A nanobody against a BON domain-containing protein

The target is a BON domain-containing protein from Actinomycetota.

Target sequence: MKGGGPAERGQPDHYLVQHVREALAADPRVGELHVEVTMAGDRVFITGAVPSEERRTVIAAVVEELLPDHEVSNHVTVEPISGVPEVEQLG

Starting nanobody, numbered sequentially along the chain: QVQLQESGGGLVQAGGSLRLSCAASGRTDDVHAMGWFRQAPGKEREFVAAIGLILGTTNYADSVKGRFTISRDNAKNTVYLQMNSLKPEDTAVYYCAAGTSFKNPSSFDYWGQGTQVTVSS

A model of the two together, with the target as the first chain:
């Protein structure tokens, strides 16, 4: 559905989304990411799966620090995986 | 579950400097932002400065920009407020506050007891 209000869906959302992805990838506390970030207006949605609740909350905190004027919806799920290494990797 | 302990307040001459510290203790895994507010007698509590503990992003009230610097100790959940060029109007009780998000410091969940800063002319 492309016909809504593109100005309301965040002209320059692409720039902000890419900036958030780069910041998450560069932050050593976040490590490997299997998350998706999308934006609509002043709202940001984070989805995906991470191995711990600590990782889930840090991801939201990174986004909230980068985008303090946006409402963040953290839909990342926790899927514990024994022995998963923490490496910098963008999903 | 988080306790905040301010220190470093006191009496200082106008033009002088003072450094406040705030240490967060207890279970601090979810503390991702910390900041300072102040309240002078008969006035509403006002925002002074905040720092995000993930990226180190800072925000300052206009009245203190260029004179105050908020910083953090990366190894601990401790923040500092370096206050330079102090004026009598900076006299207030300074409160440390902490929360899970940098987004809205006024909505922080945890608050300290406050430390008195008095600036004499």

All structures and binding effects here are computed rather than measured.

Trial 1. We begin with H32->Y in CDR1, and the binder is likely on par with the baseline, our starting design. Histidine rests against the target's helical residues T57 and A61, and tyrosine does the same. The larger ring finds no new partner, so we keep histidine.

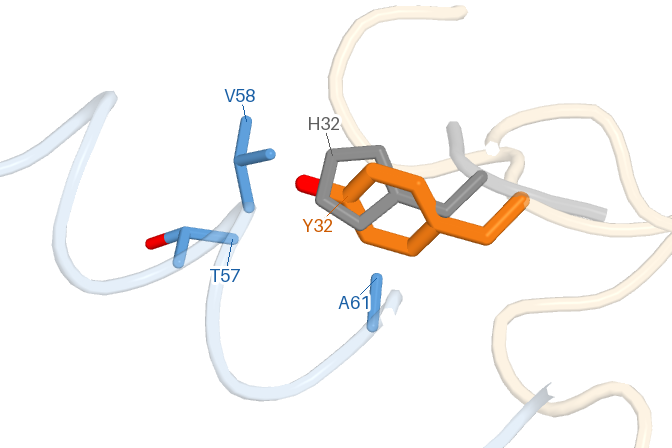
H32->Y beside target T57, V58 and A61, with the old side chain gray, the new one orange and target residues blue. Dashes in these pictures mark polar contacts in a single prediction; some don't hold up in repeat predictions, and the text doesn't count them.

Trial 2. We evaluate L55->N and G56->L in CDR2 with K103->T in CDR3, and this binder is predicted to bind more weakly. In the baseline, L55 lies against target E65 and L66, and the backbones of L55 and G56 hydrogen-bond to E65, while K103 only grazes the target. The variant cannot be placed reliably. Lost hydrophobic contact or a crowded loop could each be responsible.

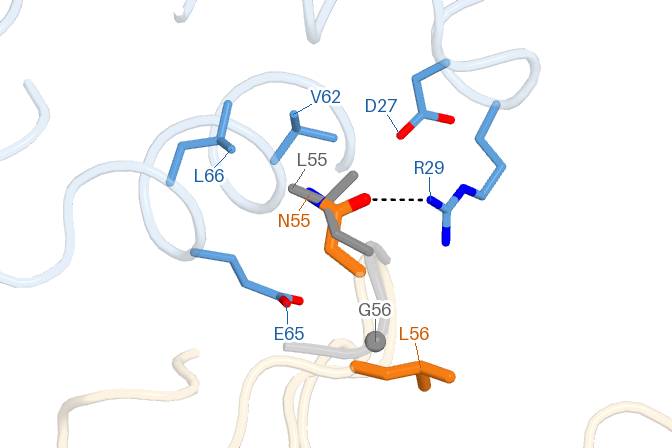
L55->N and G56->L with target D27, R29, V62, E65 and L66.

Trial 3. Carrying G52->H in CDR2, the binder forms a weaker predicted interaction. Glycine hardly meets target E65, and the histidine variant has no dependable binding position. Perhaps a ring here disturbs the loop that holds E65.

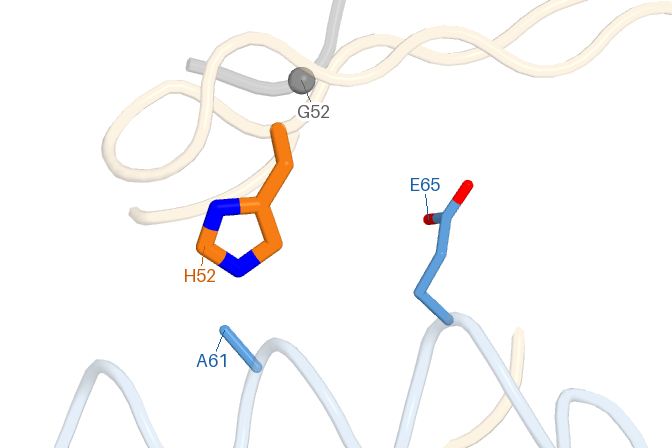
G52->H with target A61 and E65.

Trial 4. What happens with G56->I and S101->D? Predicted binding goes down. The baseline's G56 hydrogen-bonds to target E65, and its S101, in CDR3, to target E64. We have no trustworthy arrangement for the variant. Aspartate could repel E64, and isoleucine could strain CDR2, but we cannot separate the two.

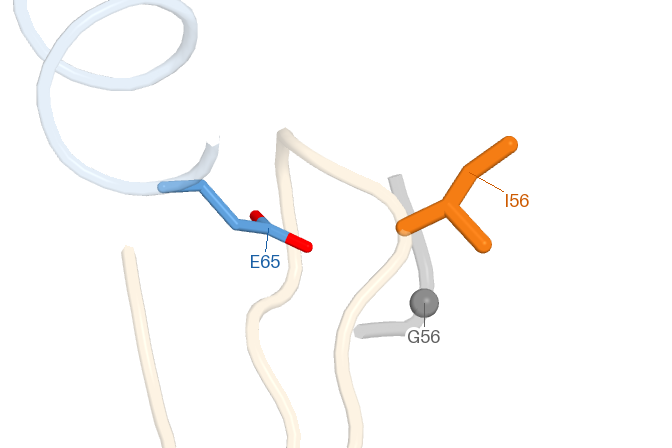
G56->I near target E65, with the variant laid onto the earlier design's pose.

Trial 5. If we introduce F102->Y and N104->K in CDR3, binding is expected to improve. Tyrosine keeps phenylalanine's contact with target E65 and also reaches P68. Where asparagine had no steady partner, lysine forms a backbone-to-backbone hydrogen bond with target P68 and leans on D69. Positive charge plausibly suits this acidic loop, though the credit belongs to the pair. Both mutations enter the baseline.

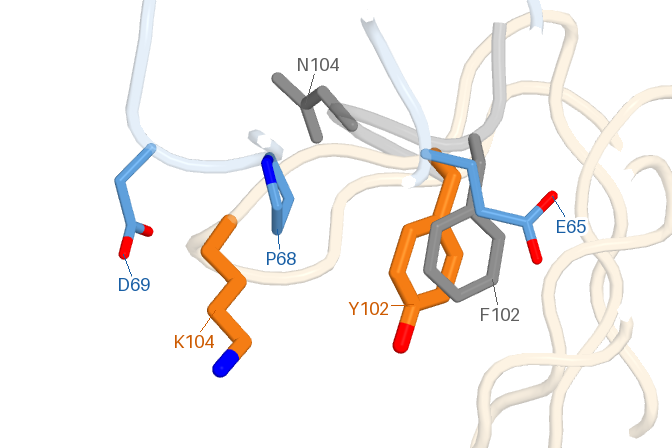
F102->Y and N104->K with target E65, P68 and D69.

Trial 6. With I54->V and L55->I in CDR2, the binder likely matches the baseline. Valine still touches target A61 and V62 but loses a backbone hydrogen bond to R29. Isoleucine keeps target E65 and L66 while giving up V62. Both retain their backbone bonds to E65, so similar hydrophobic side chains seem tolerated. The baseline stays.

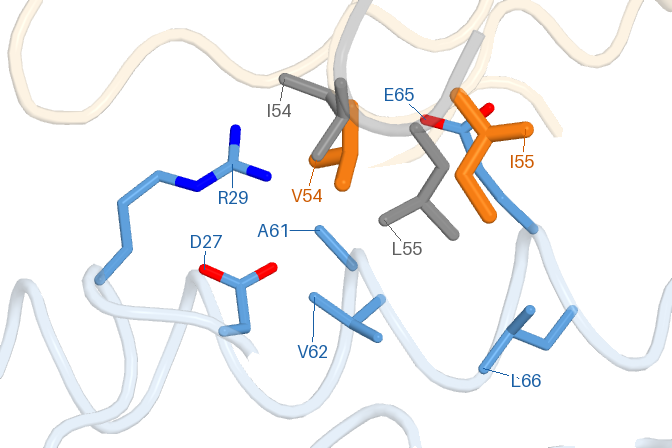
I54->V and L55->I with target D27, R29, A61, V62, E65 and L66.

Trial 7. We test L53->K, I54->R and S101->K, and this binder is predicted to bind far more weakly. The baseline's I54 sits on target A61 and V62 and hydrogen-bonds through its backbone to R29 and E65, while L53 and S101 make only glancing contact. The variant finds no convincing placement. Despite the target's many glutamates, these long, positive side chains may be too bulky, and arginine could repel target R29.

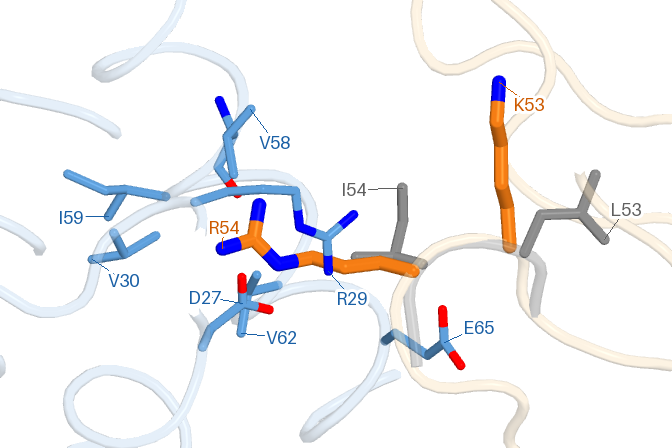
I54->R and L53->K, laid onto the earlier design's pose, with target D27, R29, V58, V62 and E65.

Trial 8. Carrying L55->Q alone, the binder has a weaker modelled interaction. Leucine covers target V62, E65 and L66, whereas with glutamine the binding position becomes uncertain. This largely hydrophobic patch probably suits a polar amide poorly.

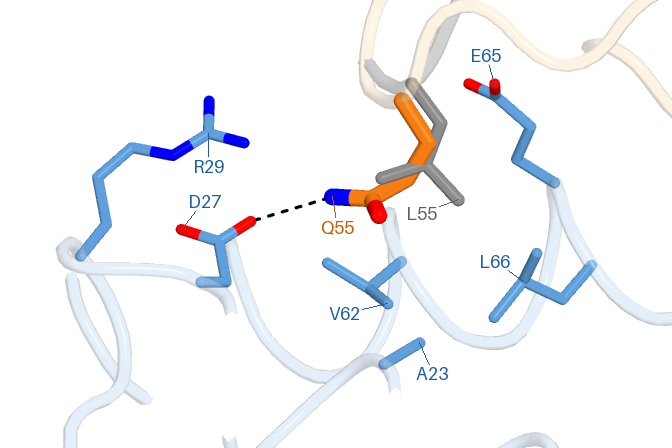
L55->Q with target A23, D27, V62, E65 and L66.

Trial 9. With G56->R, T57->I and Y102->N, predicted binding goes down sharply. In the baseline, binder G56 and T57 hydrogen-bond to target E65, and Y102 lies across E65 and P68. The mutations remove a flexible glycine, a hydroxyl and an aromatic ring around the same glutamate. The variant has no reliable placement, and we cannot single out a cause.

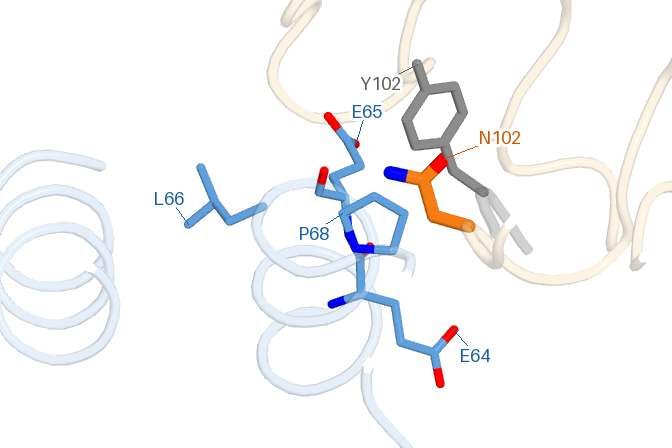
Y102->N with target E64, E65, L66 and P68.

Trial 10. If we introduce L55->Y, binding is predicted to improve. Tyrosine keeps leucine's contacts with target V62, E65 and L66 and adds G4. The binder also shifts: its H32 now hydrogen-bonds to target T57, its D29 meets target E54, and its I54 loses the backbone bond to target R29. The gain may come from the broader ring, the new seating or both. Y55 joins the baseline.

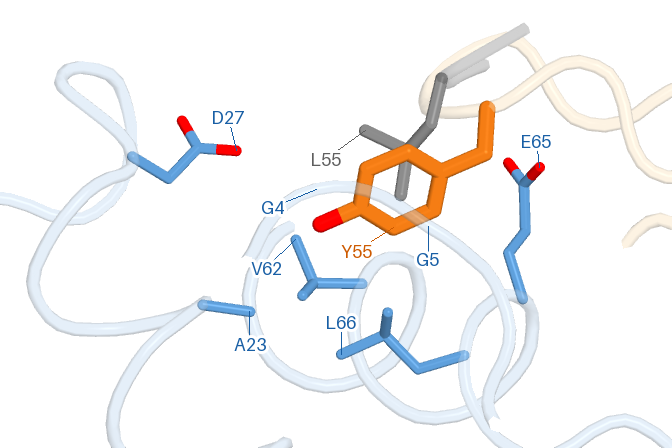
L55->Y with target G4, G5, V62, E65 and L66.

Trial 11. With I54->Q, the binder is likely level with the baseline. Glutamine preserves isoleucine's contacts with target A61, V62 and E65 and adds a hydrogen bond to R29. This position evidently accepts a neutral polar side chain, but the added bond brings no clear gain, and we keep isoleucine.

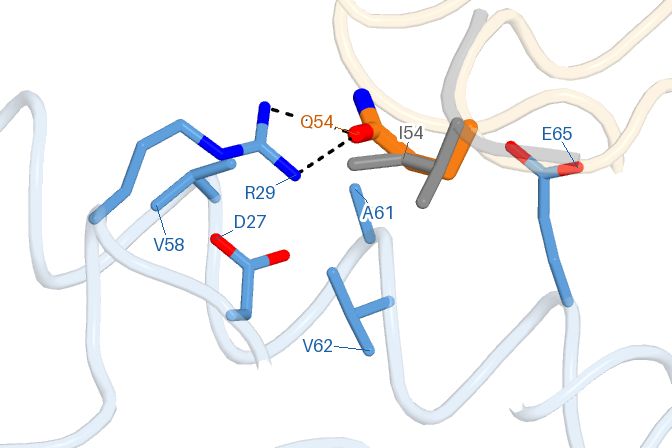
I54->Q with target R29, A61, V62 and E65.

Trial 12. We evaluate D29->S and D30->S in CDR1 with T57->A in CDR2, and this binder is predicted to bind more strongly. Binder D29 presses its negative charge close to target E54, with D30 nearby, whereas the neutral serines only brush the target. Alanine gives up threonine's side-chain hydrogen bond to target E65 but keeps the backbone one. Relief of repulsion is a plausible explanation, though no mutation is isolated. All three are carried forward.

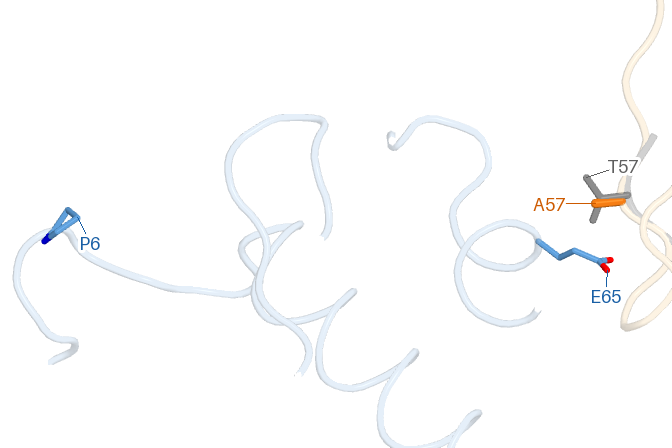
T57->A with target P6 and E65.

Trial 13. Carrying S101->Y and K103->V, the binder forms a far weaker predicted interaction. Serine's hydrogen bond to target E64, and lysine's to the backbone of P68 and H70, give way to simple contact: tyrosine against A60 and E64, valine against E64 and P68. Binder H32 also loses a hydrogen bond to the backbone of target V58, Y102 loses one to the backbone of E64, and K104 loses its salt bridge with E64. The new packing seems a poor substitute for this polar network.

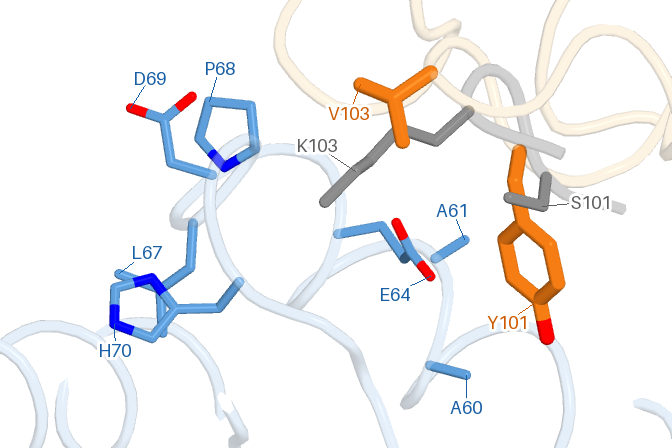
K103->V and S101->Y with target A60, E64, P68 and H70.

Trial 14. What happens with S30->R and Y55->L? Predicted binding goes down. Arginine, unlike serine, lies against target E53 and E54 and forms a salt bridge with E54. Leucine keeps target E65 and L66 but loses V62. Since this reverses trial 10, the missing ring is the likelier cause, and the salt bridge apparently does not compensate.

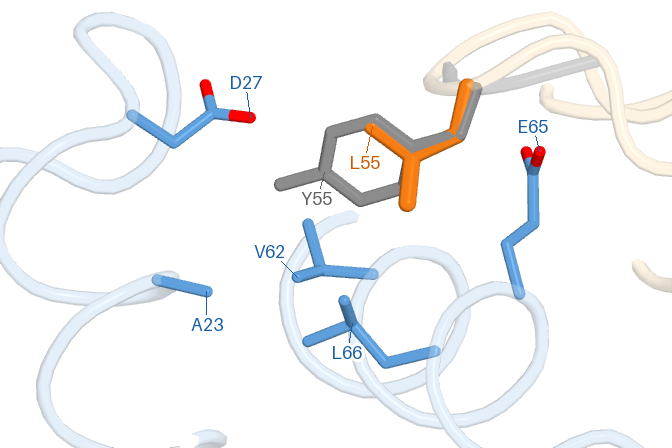
Y55->L with target A23, D27, V62, E65 and L66.

Trial 15. If we introduce Y55->N, binding is expected to weaken. Asparagine keeps the contact and backbone bond with target E65 but reaches neither V62 nor L66, although binder I54 gains contact with E65. As with glutamine earlier, an amide seems unable to cover the hydrophobic patch.

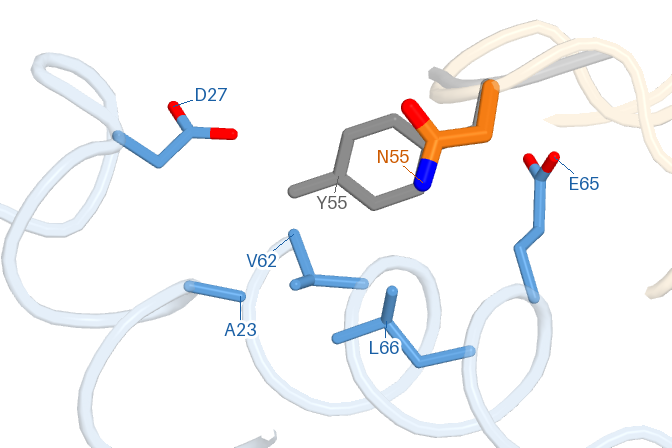
Y55->N with target A23, D27, V62, E65 and L66.

Trial 16. With S101->Y and Y102->R, the binder is likely far looser than the baseline. There, both residues hydrogen-bond to target E64, and Y102 rests on E64 and E65. The variant cannot be positioned with confidence. Trial 13 shares S101->Y, which suggests crowding at 101, though losing the ring at 102 may also matter.

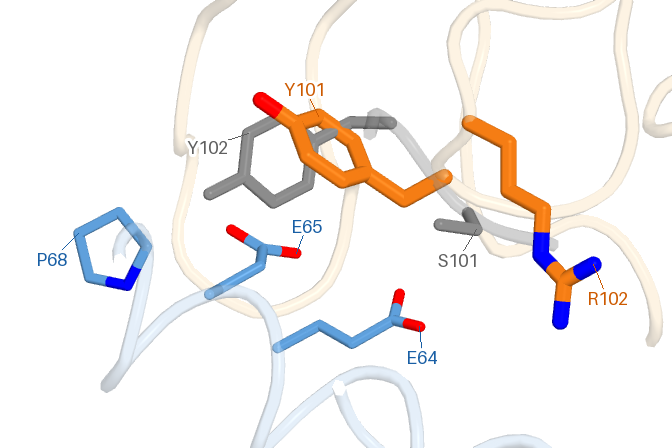
S101->Y and Y102->R, laid onto the earlier design's pose, with target E64, E65 and P68.

Trial 17. We evaluate A57->K, and this binder is predicted to bind about as strongly as the baseline. Like alanine, lysine touches target E65 and bonds to it through the backbone, adding no salt bridge. Elsewhere, binder I54 and K103 gain contact with target E65 and E64 respectively, while Y102 and K104 lose their bonds to E64. These changes may offset each other, and we keep alanine.

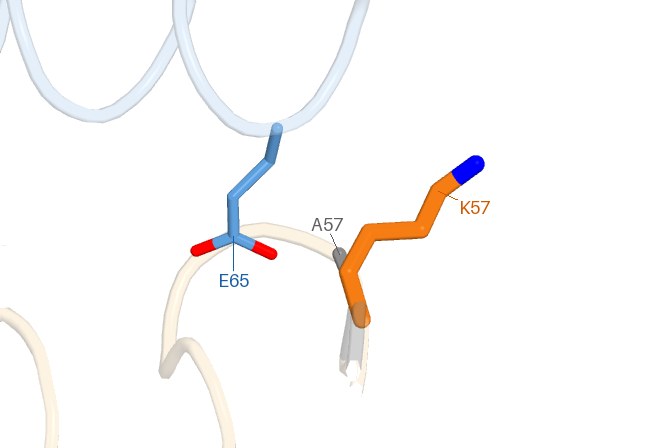
A57->K with target E65.

The best design is therefore the one from trial 12, carrying D29->S, D30->S, L55->Y, T57->A, F102->Y and N104->K. It is predicted to bind far better than the start, with moderate confidence in the modelled interface.

Final sequence: QVQLQESGGGLVQAGGSLRLSCAASGRTSSVHAMGWFRQAPGKEREFVAAIGLIYGATNYADSVKGRFTISRDNAKNTVYLQMNSLKPEDTAVYYCAAGTSYKKPSSFDYWGQGTQVTVSS

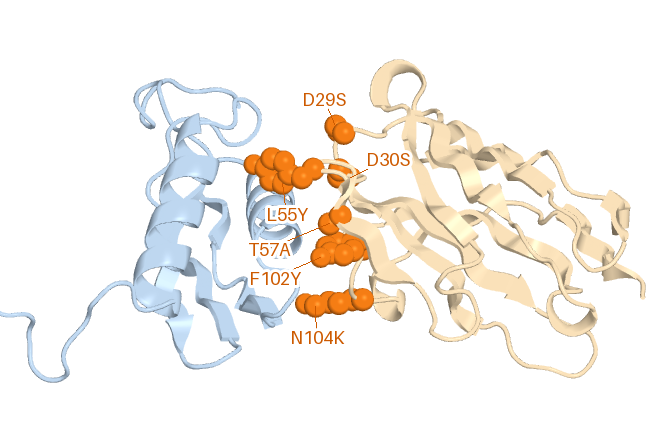
The final complex, with the target pale blue, the binder pale orange and side chains that differ from the start as orange spheres.

So what does this target want? The predictions favor a CDR2 whose backbone, from 53 to 57, hydrogen-bonds to target E65. Binder position 55 does best with tyrosine over target V62 and L66, less well with leucine, and poorly with amides. Position 54 accepts isoleucine, valine or glutamine, and 57 does equally well with alanine or lysine. Glycine is the safer choice at 52 and 56, although 56 changes only alongside other mutations.

In CDR3, the predictions favor a small serine at 101, tyrosine at 102 and lysines at 103 and 104, engaging target E64 and the backbone of P68 and H70, though this evidence comes from combined mutations. In CDR1, they favor neutral residues at 29 and 30, with binder R27 pairing with target E54 and H32 lying on the helix. They argue against acidic side chains facing the target's glutamates, bulk at 101, and adding positive charge simply because the target is acidic.